# Interface mutations in a minibinder against a putative quinol monooxygenase

The binder covers a surface of a putative quinol monooxygenase from Mucilaginibacter that is formed mainly by a helix, a strand and adjoining loops. Aromatic and aliphatic side chains share this patch with charged groups and exposed backbone.

Target sequence: MKKTNKVTVLAEYTILPGFEKEVMEAAEIVWLETLKEPGCESYFFTTRKESPNAVFCYEVFRSQAEFDQHLSADYTQDFLEKLKGKVEGGVRKTTFVEDFEHTIN

Starting 78-residue binder: SLEERIERLEREAEILIEILKEQDPELYEIASALYEDGFYISEEELKKLKNKTDNMIFRQIIQLIMMLKELYEEKANQ

Computed backbone of the complex, before any changes:
């Protein structure tokens, strides 16, 4: 039996009008750096079809430690700093941690 | 490893292409063709395509294709 500590994060934010290009460029930077992390299994941005300012970032890291490293990284902190005042209400995160042998039959 | 990085980026590109299929069928057709047959398209042409749209999903797909081209070149030199 193989134990898994994968961490899945859904980060959501709505870009305020006028900041679309700036936030998109900042997101590309953090995205490129995050894809280099050996502990990152998945990391991408998407939007709703009718609401391109409603952004979702889907993130999967192989462990809590790998996610903590990602969160503390300079490029991640720089991205979060750039978002201040440019997204409605900030960033909303929902975090899931998977256990050993997910038992979905 | 180089193979693991390639596999991860291919998985990401394929997921994003499926999302794009639902959101923008015209961009989907272009992205799908580039992913299937476009590894011989120059990086310069890929950058032009990326810069012609504000569609975040399409831009990520093009960037992943460029990264995959680079990684496959590295693999060929091993």

Binder helix 1 follows the target strand past Ser42 and Phe44. Helix 4 rests against target Met24, Trp31, Leu32, Leu35, Phe45 and Thr46, while binder Lys50 and Arg59 form salt bridges with target Glu28.

All structures and effects come from comparing computed predictions, not from measurement. Each variant is built on and compared with the current lead, initially the starting design.

## L64V

The L64V variant is predicted to engage the target less strongly than the current lead. Leu64, in binder helix 4, rests against target Trp31, whereas valine keeps no stable contact. The shorter side chain probably cannot reach the indole ring.

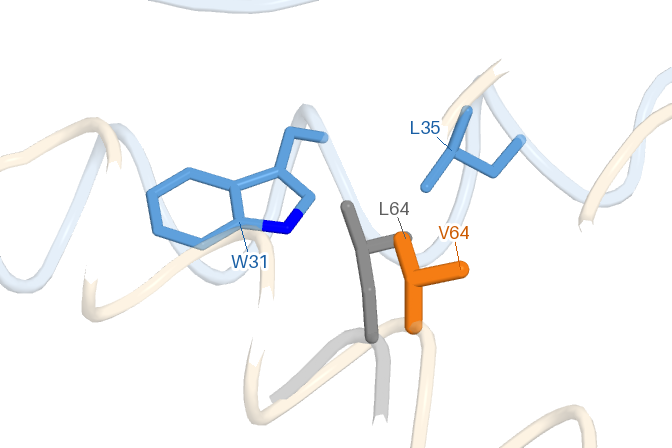
Binder mutation L64V, with the old side chain gray, the new one orange, and target Trp31 and Leu35 blue. Only one of the repeated predictions is pictured each time, with dashes for its possible hydrogen bonds; the text counts only contacts that most of the models share.

## R11Q, E22L and K50Q

The predicted outcome of R11Q, E22L and K50Q is a loss of binding. Binder Arg11 and Glu22 only graze the target, but Lys50, in helix 3, pairs with target Glu28. No replacement holds a contact. The missing salt bridge is a plausible cause, though it is not tested alone.

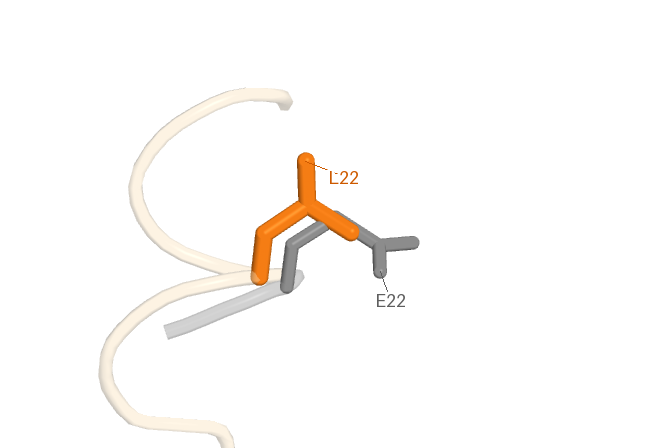
Close-up of binder mutation E22L.

## Q60I

After Q60I, the binder is expected to bind far more loosely. Gln60, in binder helix 4, lies against target Trp31 and Phe45 and hydrogen-bonds to the Phe45 backbone. Isoleucine's side chain cannot form that bond, which may explain why no reliable binding mode emerges.

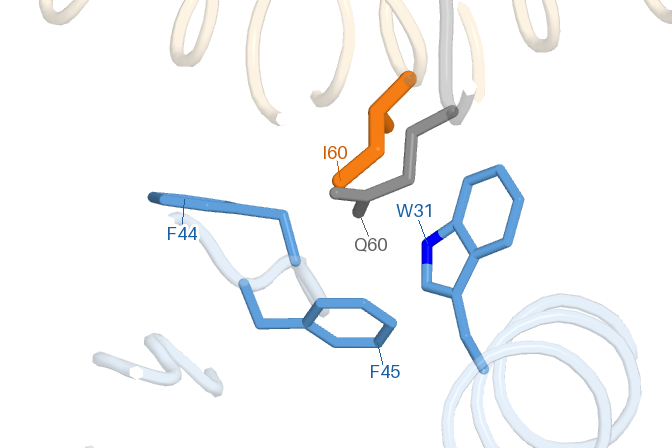
Q60I beside target Trp31, Phe44 and Phe45.

## I19V and K50Q

The I19V/K50Q variant is predicted to engage the target less strongly, and its placement is uncertain. Valine shortens a binder side chain that touches target Phe44, and glutamine removes a charge facing target Glu28. Either could contribute.

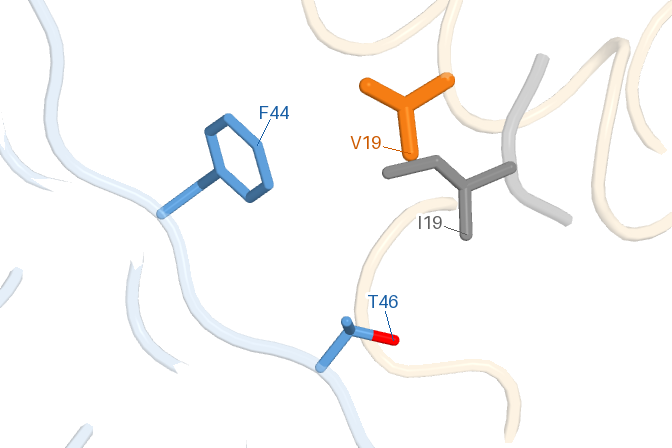
I19V beside target Phe44 and Thr46.

## K50N, D54M and Q60W

The computed outcome of K50N, D54M and Q60W is a large loss of binding, with no dependable pose. Binder loop residue Asp54 only brushes target Met24, so likelier causes are the loss of the binder's Lys50 charge and the exchange of its Gln60 amide for a bulky ring.

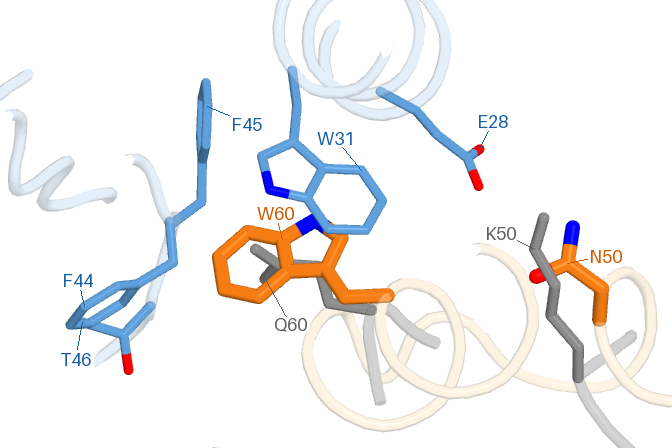
Q60W and K50N with target Glu28, Trp31 and Phe45.

## R8Q, R11E and Q63K

After R8Q, R11E and Q63K, modelled binding is far looser. In the current lead, binder Arg8 hydrogen-bonds to the backbone of target Leu35 and Cys40, Arg11 lies near target Glu41, and Gln63 covers target Trp31 and Leu32. Lost hydrogen bonds or poorly placed charges could be responsible, but the variant's geometry is unresolved.

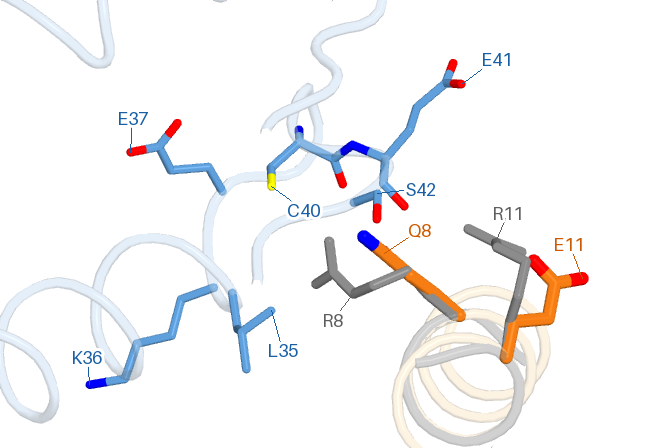
R8Q and R11E, superimposed on the current lead's pose, with target Leu35, Cys40 and Glu41.

## E12Y

The E12Y variant is predicted to engage the target much less strongly. Glu12, in binder helix 1, touches and hydrogen-bonds to target Ser42. Tyrosine yields no convincing complex, perhaps because its ring is too large for this position against the strand.

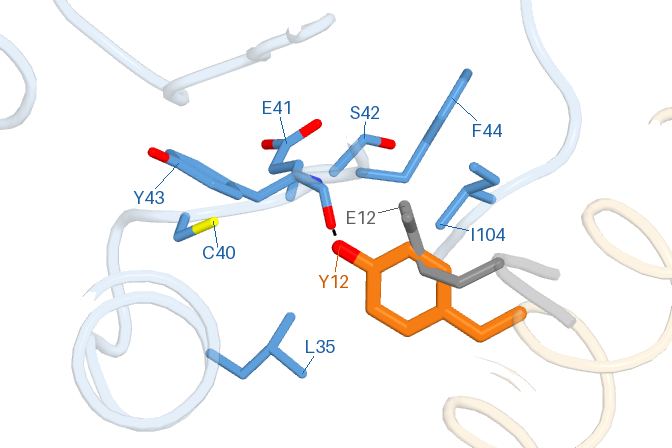
E12Y beside target Ser42, Tyr43 and Phe44.

## L9S and I57Y

The predicted outcome of L9S and I57Y is a large loss of binding. Binder Leu9 skims target Leu35, and binder Ile57 sits against target Thr46. Serine sheds hydrophobic surface and tyrosine may crowd the strand, but the variant cannot be placed reliably enough to tell.

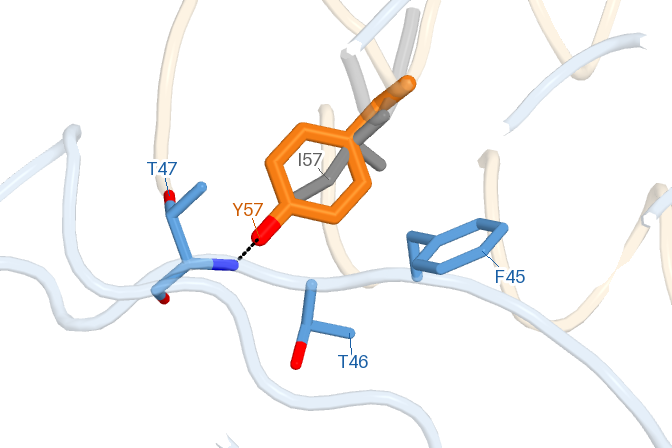
I57Y beside target Phe45, Thr46 and Thr47.

## K50H, R59N and Q60F

After K50H, R59N and Q60F, the binder is expected to bind far more loosely, and it has no well-defined pose. The mutations replace both salt-bridge partners of target Glu28 and the amide that bonds to target Phe45. Their separate costs are unknown.

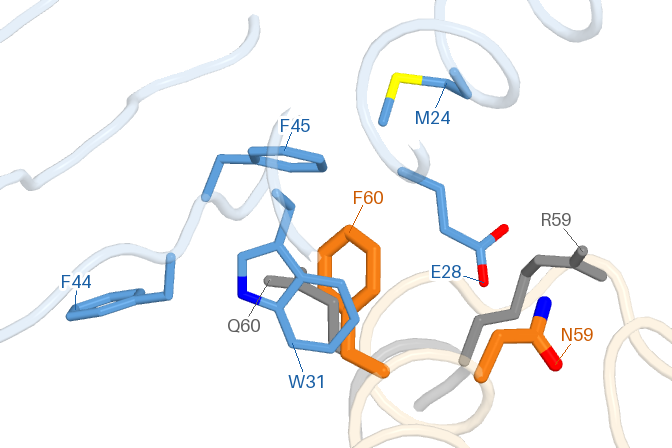
Q60F and R59N with target Glu28, Trp31 and Phe45.

## L27K

The L27K variant is predicted to engage the target more strongly and becomes the current lead. Neither side chain at this position in binder helix 2 makes a lasting target contact. Binder Glu12 gains a hydrogen bond to the target Tyr43 backbone, but the contacts do not explain how lysine helps.

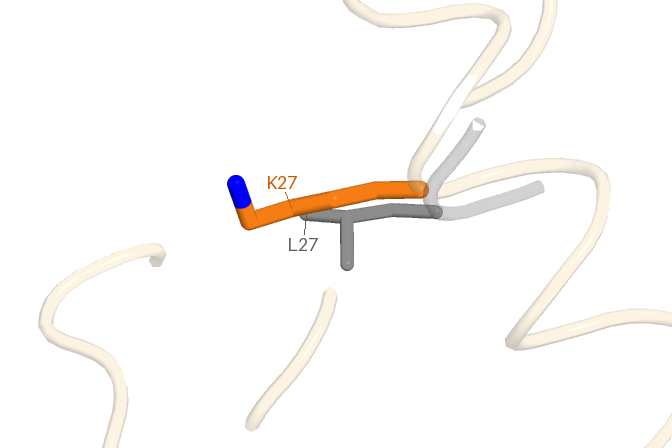
Close-up of binder mutation L27K.

## R5Y and E12N

The computed outcome of R5Y and E12N is no real change in binding, so neither is kept. Binder Tyr5 reaches target Lys36, where arginine had no stable contact. Binder Asn12 gives up target Ser42 and bonds to the backbone of Glu41 and Tyr43. These gains and losses may cancel.

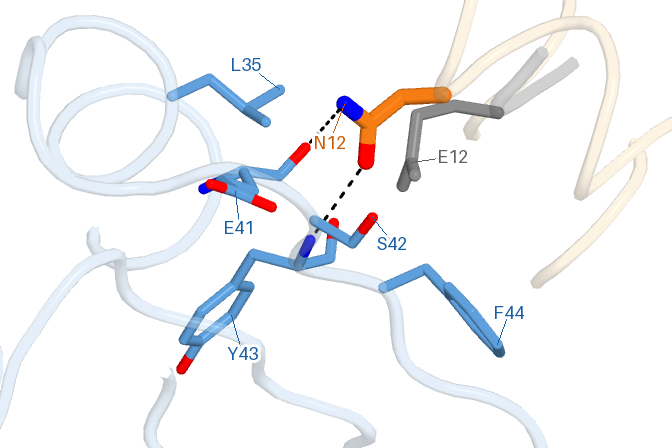
E12N beside target Leu35, Glu41, Ser42 and Tyr43.

## E12N

After E12N alone, predicted binding is far looser. Binder Asn12 again bonds to the target backbone, but touches Ser42 without hydrogen-bonding to it, and binder Arg8 loses its bond to target Leu35. The comparison suggests that R5Y offsets a substantial penalty in the preceding variant.

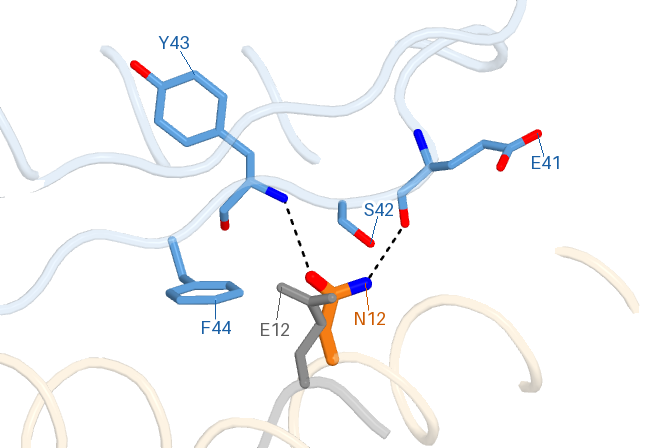
E12N beside target Glu41, Ser42, Tyr43 and Phe44.

## I19H and R59H

The I19H/R59H variant is predicted to engage the target much less strongly, with no trustworthy placement. In the current lead, binder Ile19 lightly contacts target Phe44 and Thr46, while binder Arg59 touches target Met24 and pairs with Glu28. Histidine, shorter than arginine and mostly neutral, is probably a poor partner for that carboxylate, although I19H may also contribute.

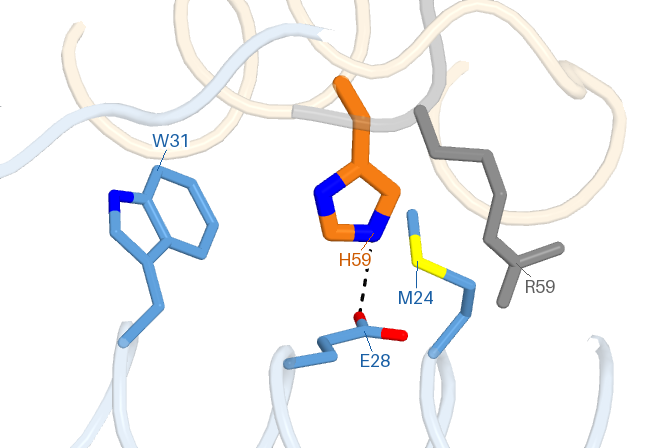
R59H beside target Met24, Glu28 and Trp31.

## E12Q and Y72L

The modelled outcome of E12Q and Y72L is a loss of binding. Binder Gln12 keeps the bond to the target Tyr43 backbone but loses the one to Ser42, and binder Arg8 loses its bond to target Leu35. Binder position 72 has no persistent contact either way, so the missing carboxylate is the likelier cause.

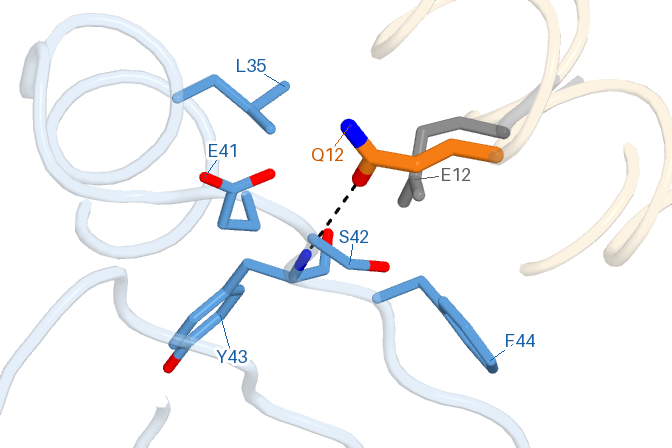
E12Q beside target Ser42, Tyr43 and Phe44.

## Q23E and F58L

After Q23E and F58L, the binder is expected to bind more tightly, and both join L27K in the current lead. Position 23, in binder helix 1, trades contacts with target Thr47 and Lys49 for packing against Arg48, whose positive charge may outweigh repulsion from nearby Glu50. Binder Ile19 and Met67 gain packing on target Thr46 and Leu32, respectively. Binder position 58 stays off the interface, but an indirect contribution is possible.

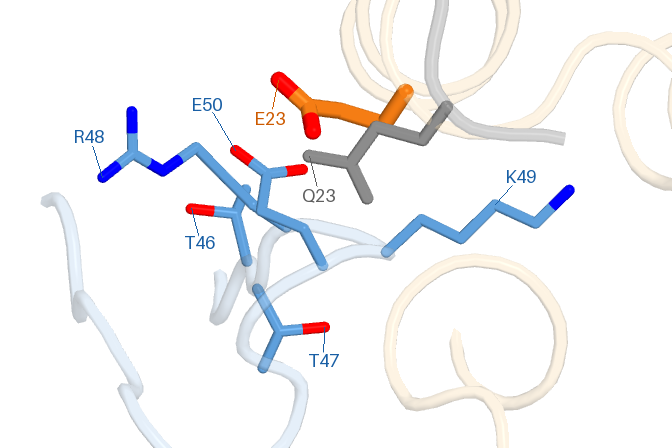
Q23E beside target Thr47, Arg48, Lys49 and Glu50.

## K50A and Q60I

The K50A/Q60I variant is predicted to engage the target far less strongly and lacks a credible pose. It removes side chains that bond to target Glu28 and Phe45. Given its earlier effect, Q60I alone could account for this.

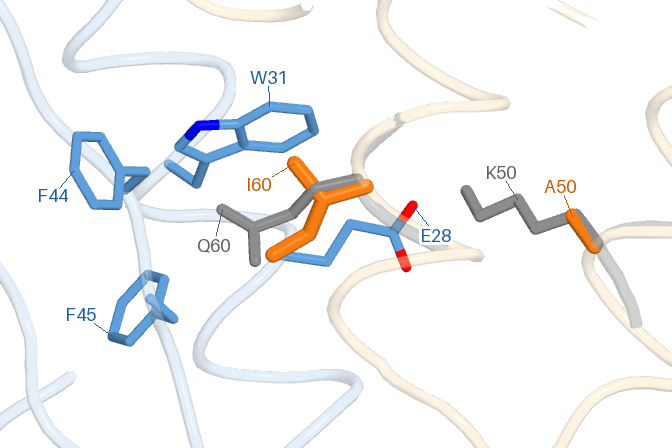
Q60I and K50A, superimposed on the current lead's pose, with target Glu28, Trp31 and Phe45.

## D54G and L64G

The predicted outcome of D54G and L64G is a large loss of binding. Binder position 54 still brushes target Met24, but Gly64 retains little of leucine's contact with target Trp31, echoing L64V. The glycines may also loosen the binder's loop and helix 4.

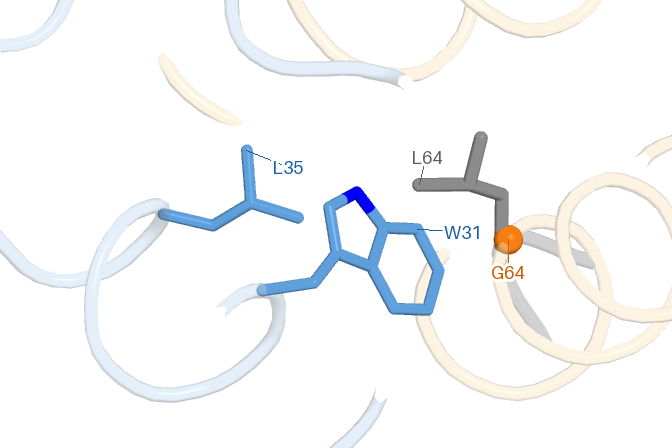
L64G beside target Trp31 and Leu35.

## E10K, E12D and E43K

After E10K, E12D and E43K, computed binding is tighter, and all three are kept. Binder Asp12 preserves the hydrogen bonds to target Ser42 and Tyr43 and adds packing against Phe44, while binder Glu23 gains a bond to the target Lys49 backbone. The shorter carboxylate may fit the strand better. Binder positions 10 and 43 make no stable target contact, but their charge reversals could share the credit.

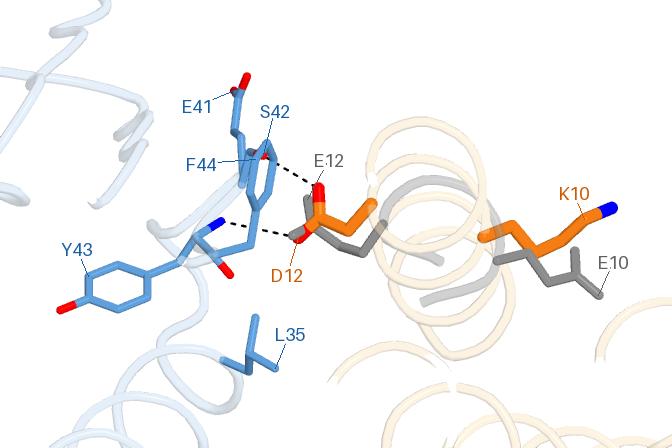
E12D and E10K with target Ser42, Tyr43 and Phe44.

## E10K, E12D, Q23E, L27K, E43K and F58L combined

The best design overall carries these six mutations. Its interface is modelled with confidence, and its predicted binding is far stronger than that of the starting design.

Final sequence: SLEERIERLKRDAEILIEILKEEDPEKYEIASALYEDGFYISKEELKKLKNKTDNMILRQIIQLIMMLKELYEEKANQ

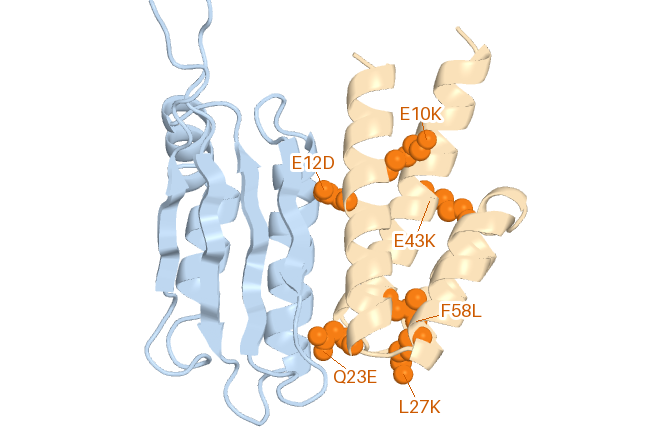
The final complex, with the target pale blue, the binder pale orange and the mutated side chains as orange spheres.

The predictions favor a binder that combines hydrogen bonds to the target strand with packing over nearby hydrophobic residues. They prefer glutamine at binder position 60, facing the target Phe45 backbone, and a carboxylate at position 12, facing target Ser42 and Tyr43. Leucine at binder position 64 suits target Trp31. Binder Ile15, Leu16, Met56 and Met67 supply further hydrophobic packing, although they are never varied.

Combined mutations give more tentative support to binder Lys50 and Arg59 around target Glu28, binder Arg8 against the target backbone, and binder Glu23 beside target Arg48. The predictions argue against hydrophobic replacements at binder position 60, neutral amides or tyrosine at 12, smaller side chains at 64, and removal of the positive charges facing target Glu28.